# Designing a nanobody against ribosomal RNA large subunit methyltransferase H

The target was ribosomal RNA large subunit methyltransferase H from an Oscillospiraceae bacterium.

Target sequence: MIKIRLICMGKLKEPFWRAACSEYEKRLRPFCSLSFLELPESRLPAAPSQKQILRALEEEGRRILRAASGAVLAALCIEGERISSEQLAERIGGLAARGVGPIAFAVGSSYGLSGEVKRKADFRLSLSPMTFPHQLARVMLCEQLYRSFEILGHGKYHK

Starting nanobody, numbered sequentially along the chain: QVQLQESGGGLVQAGGSLRLSCAASRSISNFFMLNWYRQPPGMQRELVATILRIGALLYADSVKGRFTISRDRARNTVYLQMNSLKPEDTGVYYCNAIILIESEGAYKSYWGQGTQVTVSS

Computed backbone of the complex, before any changes:
């Protein structure tokens, strides 16, 4: 069974977002071993400077890379590749078929991901050119994972 | 492009009921999220209810047990049944859809124009 890690900066603060992610976790259970890794955000003052933001992202990035150890890493970022759901499914399926270890997806804080995480990631993925709250982005990622396994499991190739 | 049009708002006394409708210009079967938001007078827009593509129904705590979101795929319409209405439910109610646009590999957000709901005491 393929292992997937969702590496996310911070906790979901609203019961609404927690319920949404919980529902996807239940639906994904037949297809993969899914784990949510909620990592602590670095502290920032109310009006942080650019230097403070960059340092916080660097600290968060080191935690992300540690949590992604031994996994193929996909970084979620606006500048990432936008691909179809079928193309994402093919990538996940291809990694699983080759016996590649866990696949990790990294979702940054409200300020995003560090440059180091983006550079070291095996690929970069964009869900939209628009900015969404990072809690909603987490739910969108769950939907894309579920859709990928629906595509792989329904055998669209024999139609 | 998707167009969303709300209807069913109006004036109702506290304790009353209304049913809001949101008609979509194309099939809603594969929309990622179908949402109702509301904007009370002088306040920020807030999420009220959601249907996820996978079928989950989610509600804000303030409306649980009183409001029910549903959809009719044949009519491409989303509903919000609002029972036991309170003056604090007063506001403009907006339909919202978040849709994966496969040709762009991206999610997009679409909004209706809104429908006024006024609950008198």
């Amino acid at each position: 069974m393929i292992k997937i890690r969702l590496i996310c900066m911070g906790k979901l603060k609203e019961p609404f977002w927690r319920a949404a992610c919980s529902e996807y976790e239940k639906r994904l259970r037949p297809f993969c071993s899914l784990s949510f890794l909620e990592l602590p955000e670095s502290r920032l003052p109310a009006a942080p400077s650019q230097k403070q933001i960059l340092r916080a992202l660097e600290e968060e990035g080191r935690r992300i890379l540690r949590a992604a150890s031994g996994a193929v890493l996909a970084a979620l970022c606006i500048e990432g590749e936008r691909i179809s759901s079928e193309q994402l499914a093919e990538r996940i399926g291809g990694l699983a078929a080759r016996g590649v270890g866990p696949i990790a997806f990294a979702v940054g804080s409200s300020y995003g991901l560090s440059g180091e995480v983006k550079r070291k990631a095996d690929f970069r993925l964009s869900l939209s050119p628009m900015t969404f709250p990072h809690q909603l982005a987490r739910v969108m990622l769950c939907e894309q994972l579920y859709r990928s396994f629906e595509i792989l499991g329904h055998g669209k190739y024999h139609k | 492009q998707v167009q969303l049009q709300e209807s069913g708002g109006g004036l109702v006394q506290a304790g009353g009921s209304l049913r809001l409708s949101c008609a979509a210009s194309r099939s809603i079967s594969n929309f990622f999220m179908l949402n109702w938001y509301r904007q009370p007078p002088g306040m920020q827009r807030e999420l009220v209810a959601t249907i996820l593509r996978i079928g989950a129904l989610l509600y804000a705590d303030s409306v649980k047990g009183r409001f029910t979101i549903s959809r009719d795929r044949a009519r491409n319409t989303v509903y919000l049944q609002m029972n036991s209405l309170k003056p604090e439910d007063t506001g403009v109610y907006y339909c919202n859809a978040i849709i994966l646009i496969e040709s762009e590999g991206a999610y997009k957000s679409y909004w209706g124009q809104g429908t006024q709901v006024t609950v008198s005491s």

All structures and binding effects described here were predicted by computer, and none was measured in an experiment.

## Design 1: I to Q at position 54

The binder's I54, in CDR2, lay against target E23, Y24, R27 and Y146, and its backbone hydrogen-bonded to R27. Replacing it with Q gave a large predicted loss, with no reliable placement on the target. A polar amide probably suited the two target rings less well than a branched hydrocarbon did. The starting sequence remained the working design.

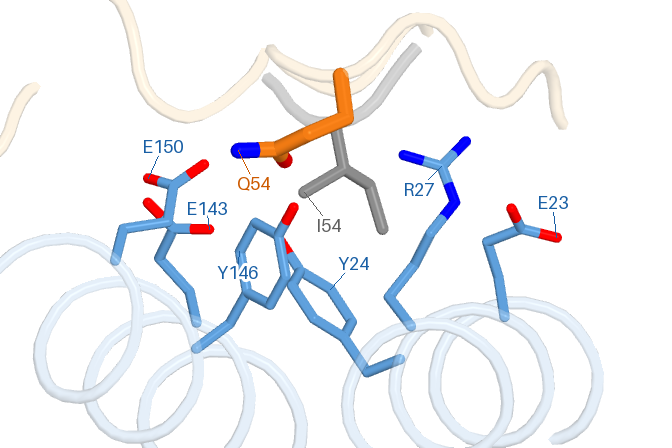
I (gray) to Q (orange) at position 54, overlaid on the earlier pose, with target E23, Y24, R27 and Y146 in blue. Throughout, dashed lines are the polar contacts of just the one model drawn; the text goes by what most predictions agree on, which may be fewer bonds.

## Design 2: L to F at position 58, A to T at position 106

Binder L58 in CDR2 touched target F16 and A20, while A106 in CDR3 grazed target R82, L127, S128 and P129. This design was a much poorer predicted binder and was dropped. Its pose was uncertain, and either larger side chain might have crowded the interface.

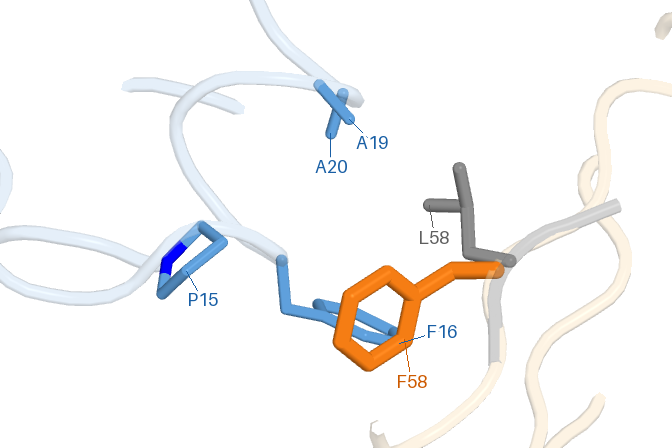
L to F at position 58, overlaid on the earlier pose near target F16, A19 and A20.

## Design 3: S to N at position 109

S109, in the binder's CDR3, had no consistent target contact. N was predicted to weaken binding greatly and was not kept. It reached target F132, but binder M33 and T50 lost target L136 and F16, respectively, and binder E102 lost its hydrogen bond to the backbone of target S85. Accommodating N may have shifted the whole nanobody.

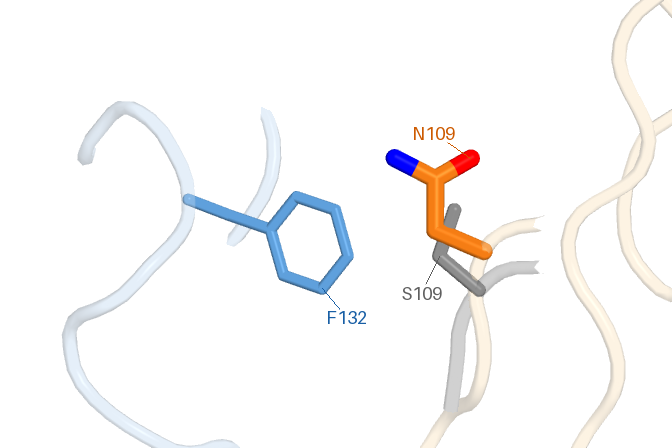
S to N at position 109, beside target F132.

## Design 4: I to F at position 54, G to R at position 105

Binder I54 sat among target E23, Y24, R27 and Y146, and G105 in CDR3 skimmed target R82, I83, S126 and L127. The pair produced a large predicted loss and was discarded. No dependable pose emerged. Added bulk at either site, or a positive charge near target R82, could have been responsible.

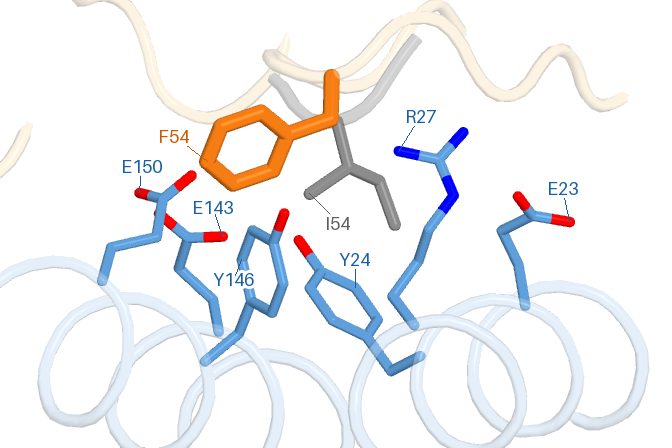
I to F at position 54, superimposed on the earlier pose among target E23, Y24, R27 and Y146.

## Design 5: I to T at position 98

The binder's I98, in CDR3, made only light contact with target L136 and M140. With T, the nanobody was a far poorer predicted binder, so I stayed. The variant could not be placed reliably, and such light contacts hardly explained the loss. I98 may have supported the loop or shielded a nonpolar patch.

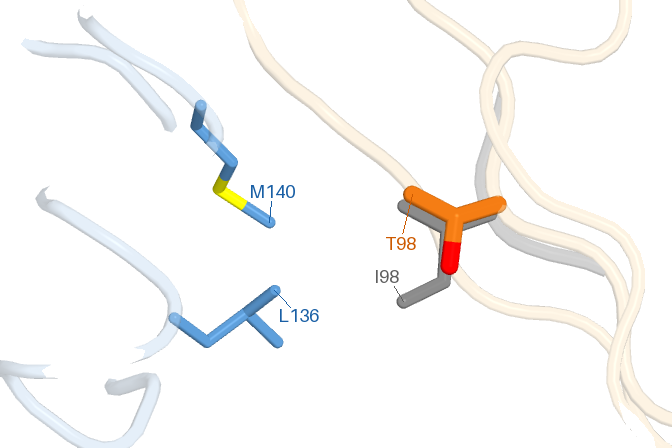
I to T at position 98, overlaid on the earlier pose beside target L136 and M140.

## Design 6: I to S at position 98, G to P at position 105

Binder I98 brushed target L136 and M140, and binder G105 brushed target R82, I83, S126 and L127. Predicted binding weakened sharply, and neither replacement was kept. The pose was again uncertain. A polar residue at 98 may have sufficed, as in design 5, although P could also have distorted the loop.

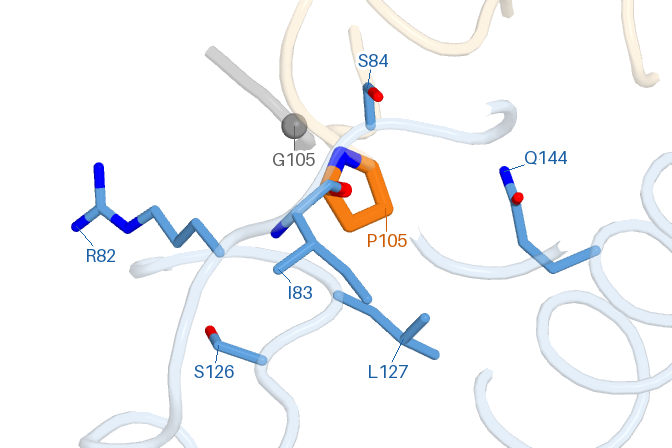
G to P at position 105, near target R82, I83, S126 and L127.

## Design 7: N to V at position 30, L to I at position 100

Binder N30 in CDR1 had no regular target partner, whereas L100 in CDR3 rested against target R147. The result was a large predicted loss, leaving the working design unchanged. Without a trustworthy pose, the cause stayed open. Both new side chains branch next to the backbone, which might have strained either loop.

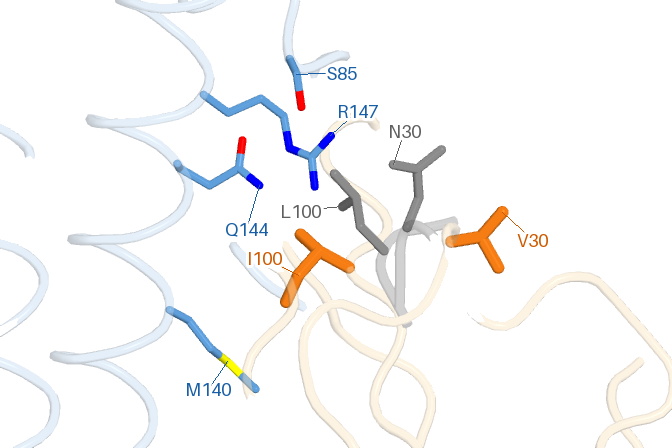
L to I at position 100 and N to V at position 30, overlaid on the earlier pose with target S85, M140, Q144 and R147.

## Design 8: Y to P at position 107

Y107, in the binder's CDR3, contacted target L127, F132, M140 and Q144. It hydrogen-bonded to Q144 and made backbone hydrogen bonds with target L127 and S128. P was predicted to strengthen binding, and this became the working design.

P107 touched target P129, F132 and M140 without those bonds, and binder E102 lost its bonds to target S85. In exchange, binder I98 reached target F132, binder L100 reached target E143, and binder N30 gained a backbone hydrogen bond to target R147. A stiffer, resettled loop may have outweighed the lost bonds.

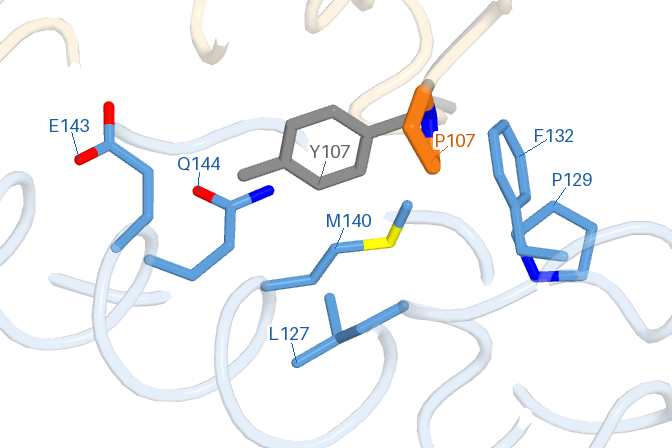
Y to P at position 107, with target L127, P129, F132 and M140.

## Design 9: E to P at position 102

Binder E102 in CDR3 now only skimmed target S84 and S85. P brought a predicted loss and was not adopted. It touched target H158, but binder N30 and R53 lost contacts with target R147, and binder L100 left target Q144. A second P in this loop may have restricted it too much.

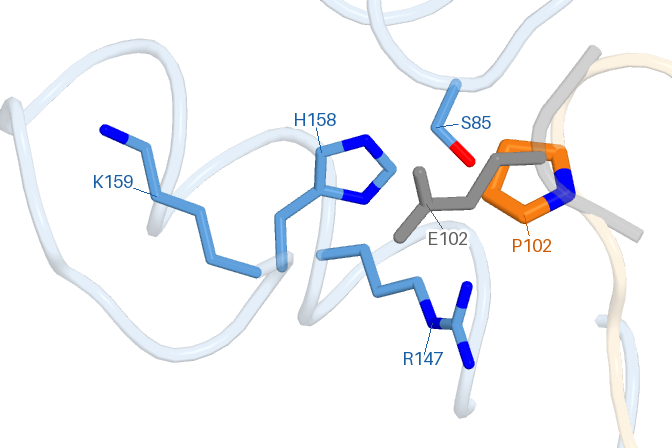
E to P at position 102, with target S85, R147 and H158.

## Design 10: R to L at position 53

The binder's R53, in CDR2, formed salt bridges with target E143 and E150 but also lay against the positive target R147. Predicted binding was essentially unchanged with L, and R stayed. L53 touched target Y157, binder I98 gained target L136, and binder N30 lost its bond to target R147. Relief from repulsion and the new nonpolar contacts may have offset the missing bridges.

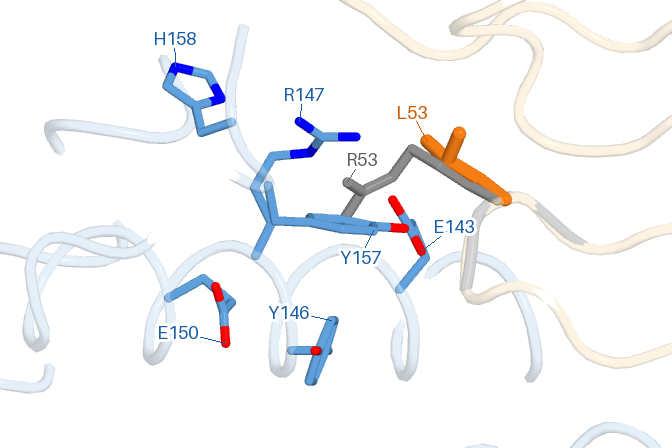
R to L at position 53, among target E143, R147, E150 and Y157.

## Design 11: S to G at position 109

In the working design, binder S109 leaned on target F132. G made a better predicted binder and was carried forward. It only grazed F132, and no new contact explained the gain. Together with the loss for N, this suggested that a small residue left more room for CDR3 to settle.

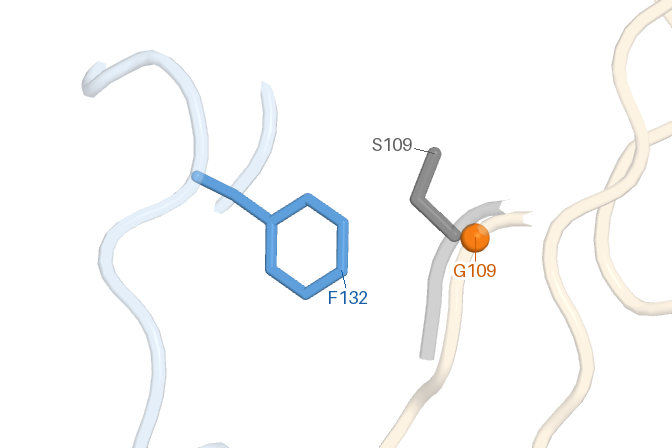
S to G at position 109, next to target F132.

## Design 12: I to Y at position 54, I to W at position 98

Binder I54 still met target E23, Y24, R27 and Y146, and binder I98 touched target F132. The two aromatic replacements were predicted to weaken binding greatly and were dropped. No reliable complex emerged. Either ring may have been too large, though their effects could not be separated.

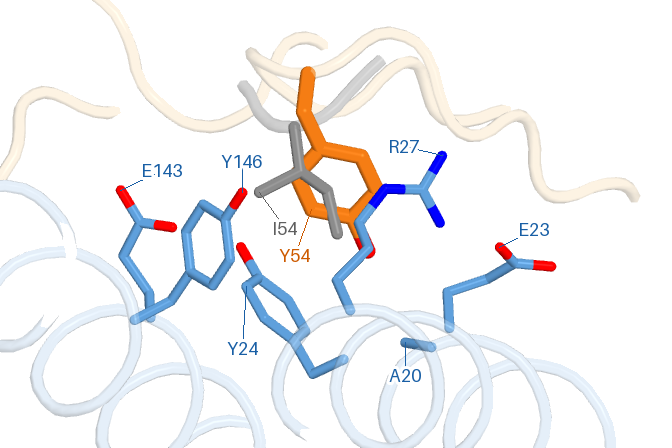
I to Y at position 54, overlaid on the earlier pose with target E23, Y24, R27 and Y146.

## Design 13: L to Y at position 52

Binder L52, in CDR2, lay against A20 and Y24 on a target helix. A large predicted loss followed, so L was retained. The pose was unresolved, but the space over that helix was plausibly too tight for a rigid ring.

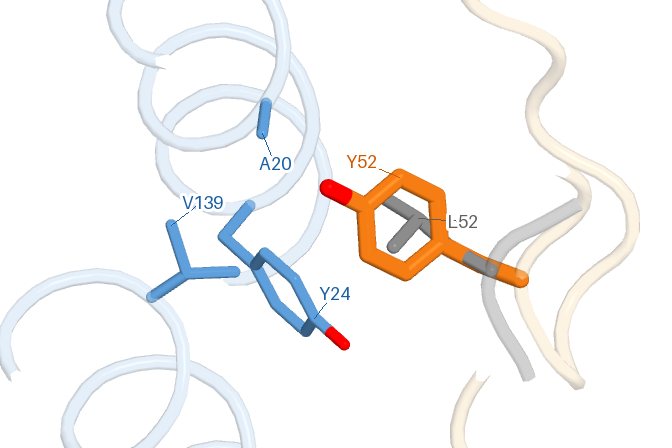
L to Y at position 52, superimposed on the earlier pose near target A20, Y24 and V139.

## Design 14: T to L at position 50, P to F at position 107

Binder T50 in CDR2 touched target F16, while binder P107 now met target S128, F132 and M140. Together the replacements gave a predicted gain, and both entered the working design.

L50 covered target F16 and W17. F107 contacted target L127, S128, F132, M140, E143 and Q144 and restored the backbone hydrogen bond with L127. Binder A60 gained target F16, binder I98 gained target M140, and binder E102 paired its backbone with that of target S85, although binder R53 lay less closely against target E143. Fuller nonpolar coverage probably helped, but neither replacement could be credited alone.

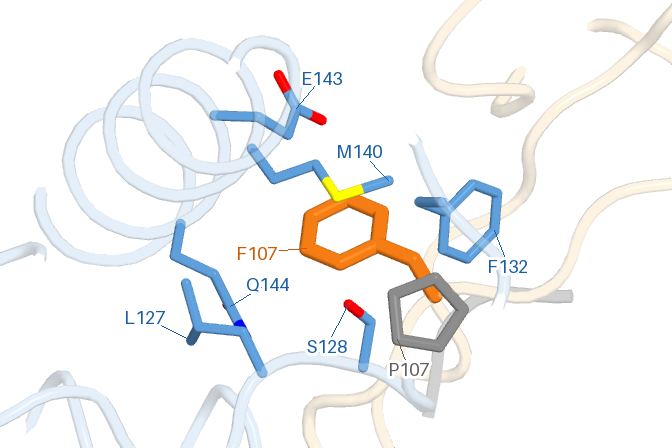
P to F at position 107, among target L127, F132, M140 and Q144.

## Design 15: F to L at position 107

Binder F107 spanned the target's L127, S128 and F132 loop and its M140, E143 and Q144 helix. The L variant was a poorer predicted binder, so F stayed. L107 kept only M140 and lost the backbone bond with L127, while binder I98 lost target F132 and M140. Nonpolar character alone seemed insufficient: L offered neither the reach of F nor the rigidity of P.

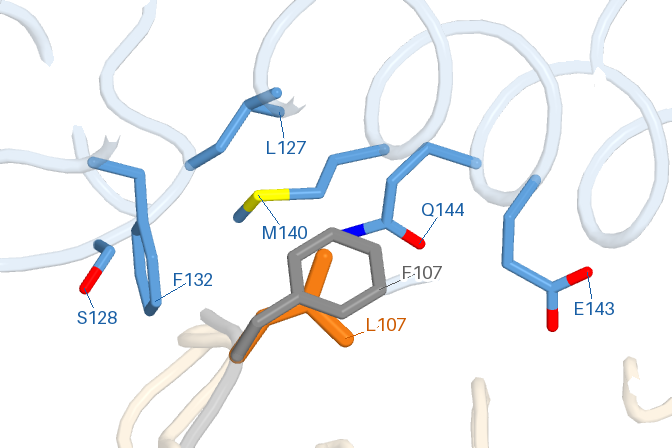
F to L at position 107, with target L127, F132, M140 and Q144.

## Design 16: L to F at position 52, E to L at position 102

Binder L52 touched target A20 and Y24. Binder E102 lay against target S85 and R147, with a backbone hydrogen bond to the first and a salt bridge to the second. Predicted binding fell steeply, and the pair was rejected.

F52 exchanged target Y24 for V139, and L102 kept everything but the salt bridge. Binder M33 and L47 lost target W17, and binder L58 lost target A19. The ring may have lifted the nanobody off that helix, consistent with design 13, but the missing charge could also have mattered.

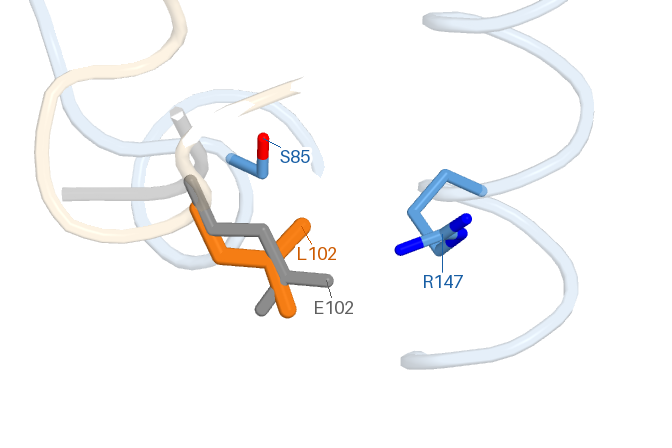
E to L at position 102, beside target S85 and R147.

## Design 17: G to N at position 55

Binder G55, in CDR2, made glancing contact with target R27. N left predicted binding about level and was not carried forward. It found no steady partner. Binder R53 and I54 reached target Y157, while R53 lost its salt bridge with target E143 and its contact with target R147, and binder F32 left target Y24. These shifts apparently cancelled out.

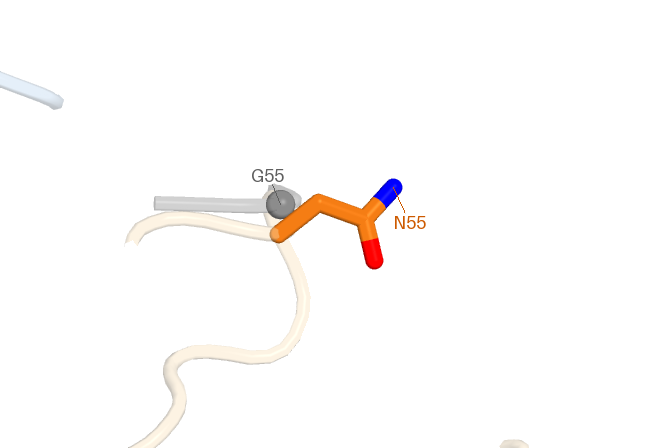
G to N at position 55, with no target residue close enough to show.

## Design 18: Y to F at position 59

The binder's Y59, in CDR2, lightly brushed target F16. Removing its hydroxyl made no appreciable difference to predicted binding, and Y was kept. F59 made the same light contact, suggesting that the hydroxyl contributed little.

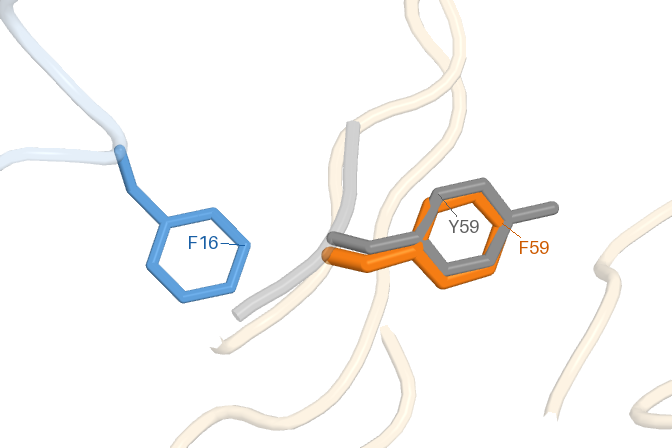
Y to F at position 59, near target F16.

## The final design

Design 14 was the best overall, a far better predicted binder than the start, with a confidently modelled interface. It carried T to L at position 50, Y to F at position 107 (by way of P) and S to G at position 109.

Final sequence: QVQLQESGGGLVQAGGSLRLSCAASRSISNFFMLNWYRQPPGMQRELVALILRIGALLYADSVKGRFTISRDRARNTVYLQMNSLKPEDTGVYYCNAIILIESEGAFKGYWGQGTQVTVSS

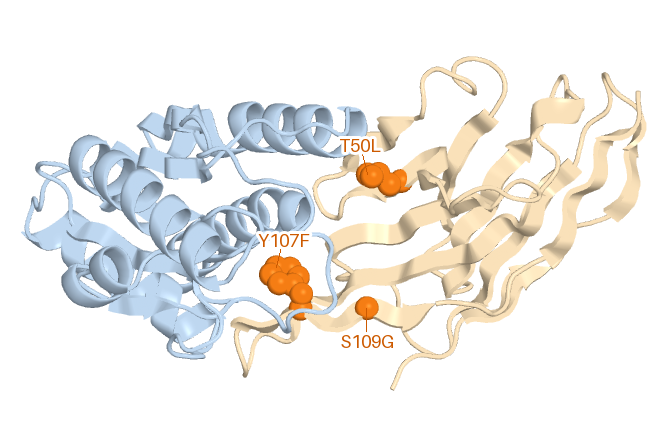
The final complex, with the target pale blue, the binder pale orange and the side chains that differ from the start as orange spheres.

## What this target wants from a binder

The predictions favored aliphatic side chains along the target's helical surface from F16 to R27. Binder L47, L50, L58 and A60 surrounded target F16, while binder L52 and I54 met target Y24. Binder F32 and M33, never varied, linked this surface to the target helix bearing L136 and M140.

In CDR3, the favored arrangement had F107 between target L127 and M140, nonpolar I98 against target F132 and M140, and tiny G at 109. Binder E102, G105 and F107 made backbone hydrogen bonds with target S85, I83 and L127, respectively. Binder L100 and the acidic E102 met target R147. The salt bridges of binder R53 appeared exchangeable, and positions 55 and 59 each tolerated the one replacement tried.

The predictions disfavored polar replacements at binder positions 54 and 98, Y at 52, P at 102, L at 107 and N at 109. Aromatic rings at 54, 58 or 98, F at 52 and replacements of G105 also accompanied large predicted losses, but only in pairs, so those warnings were less certain.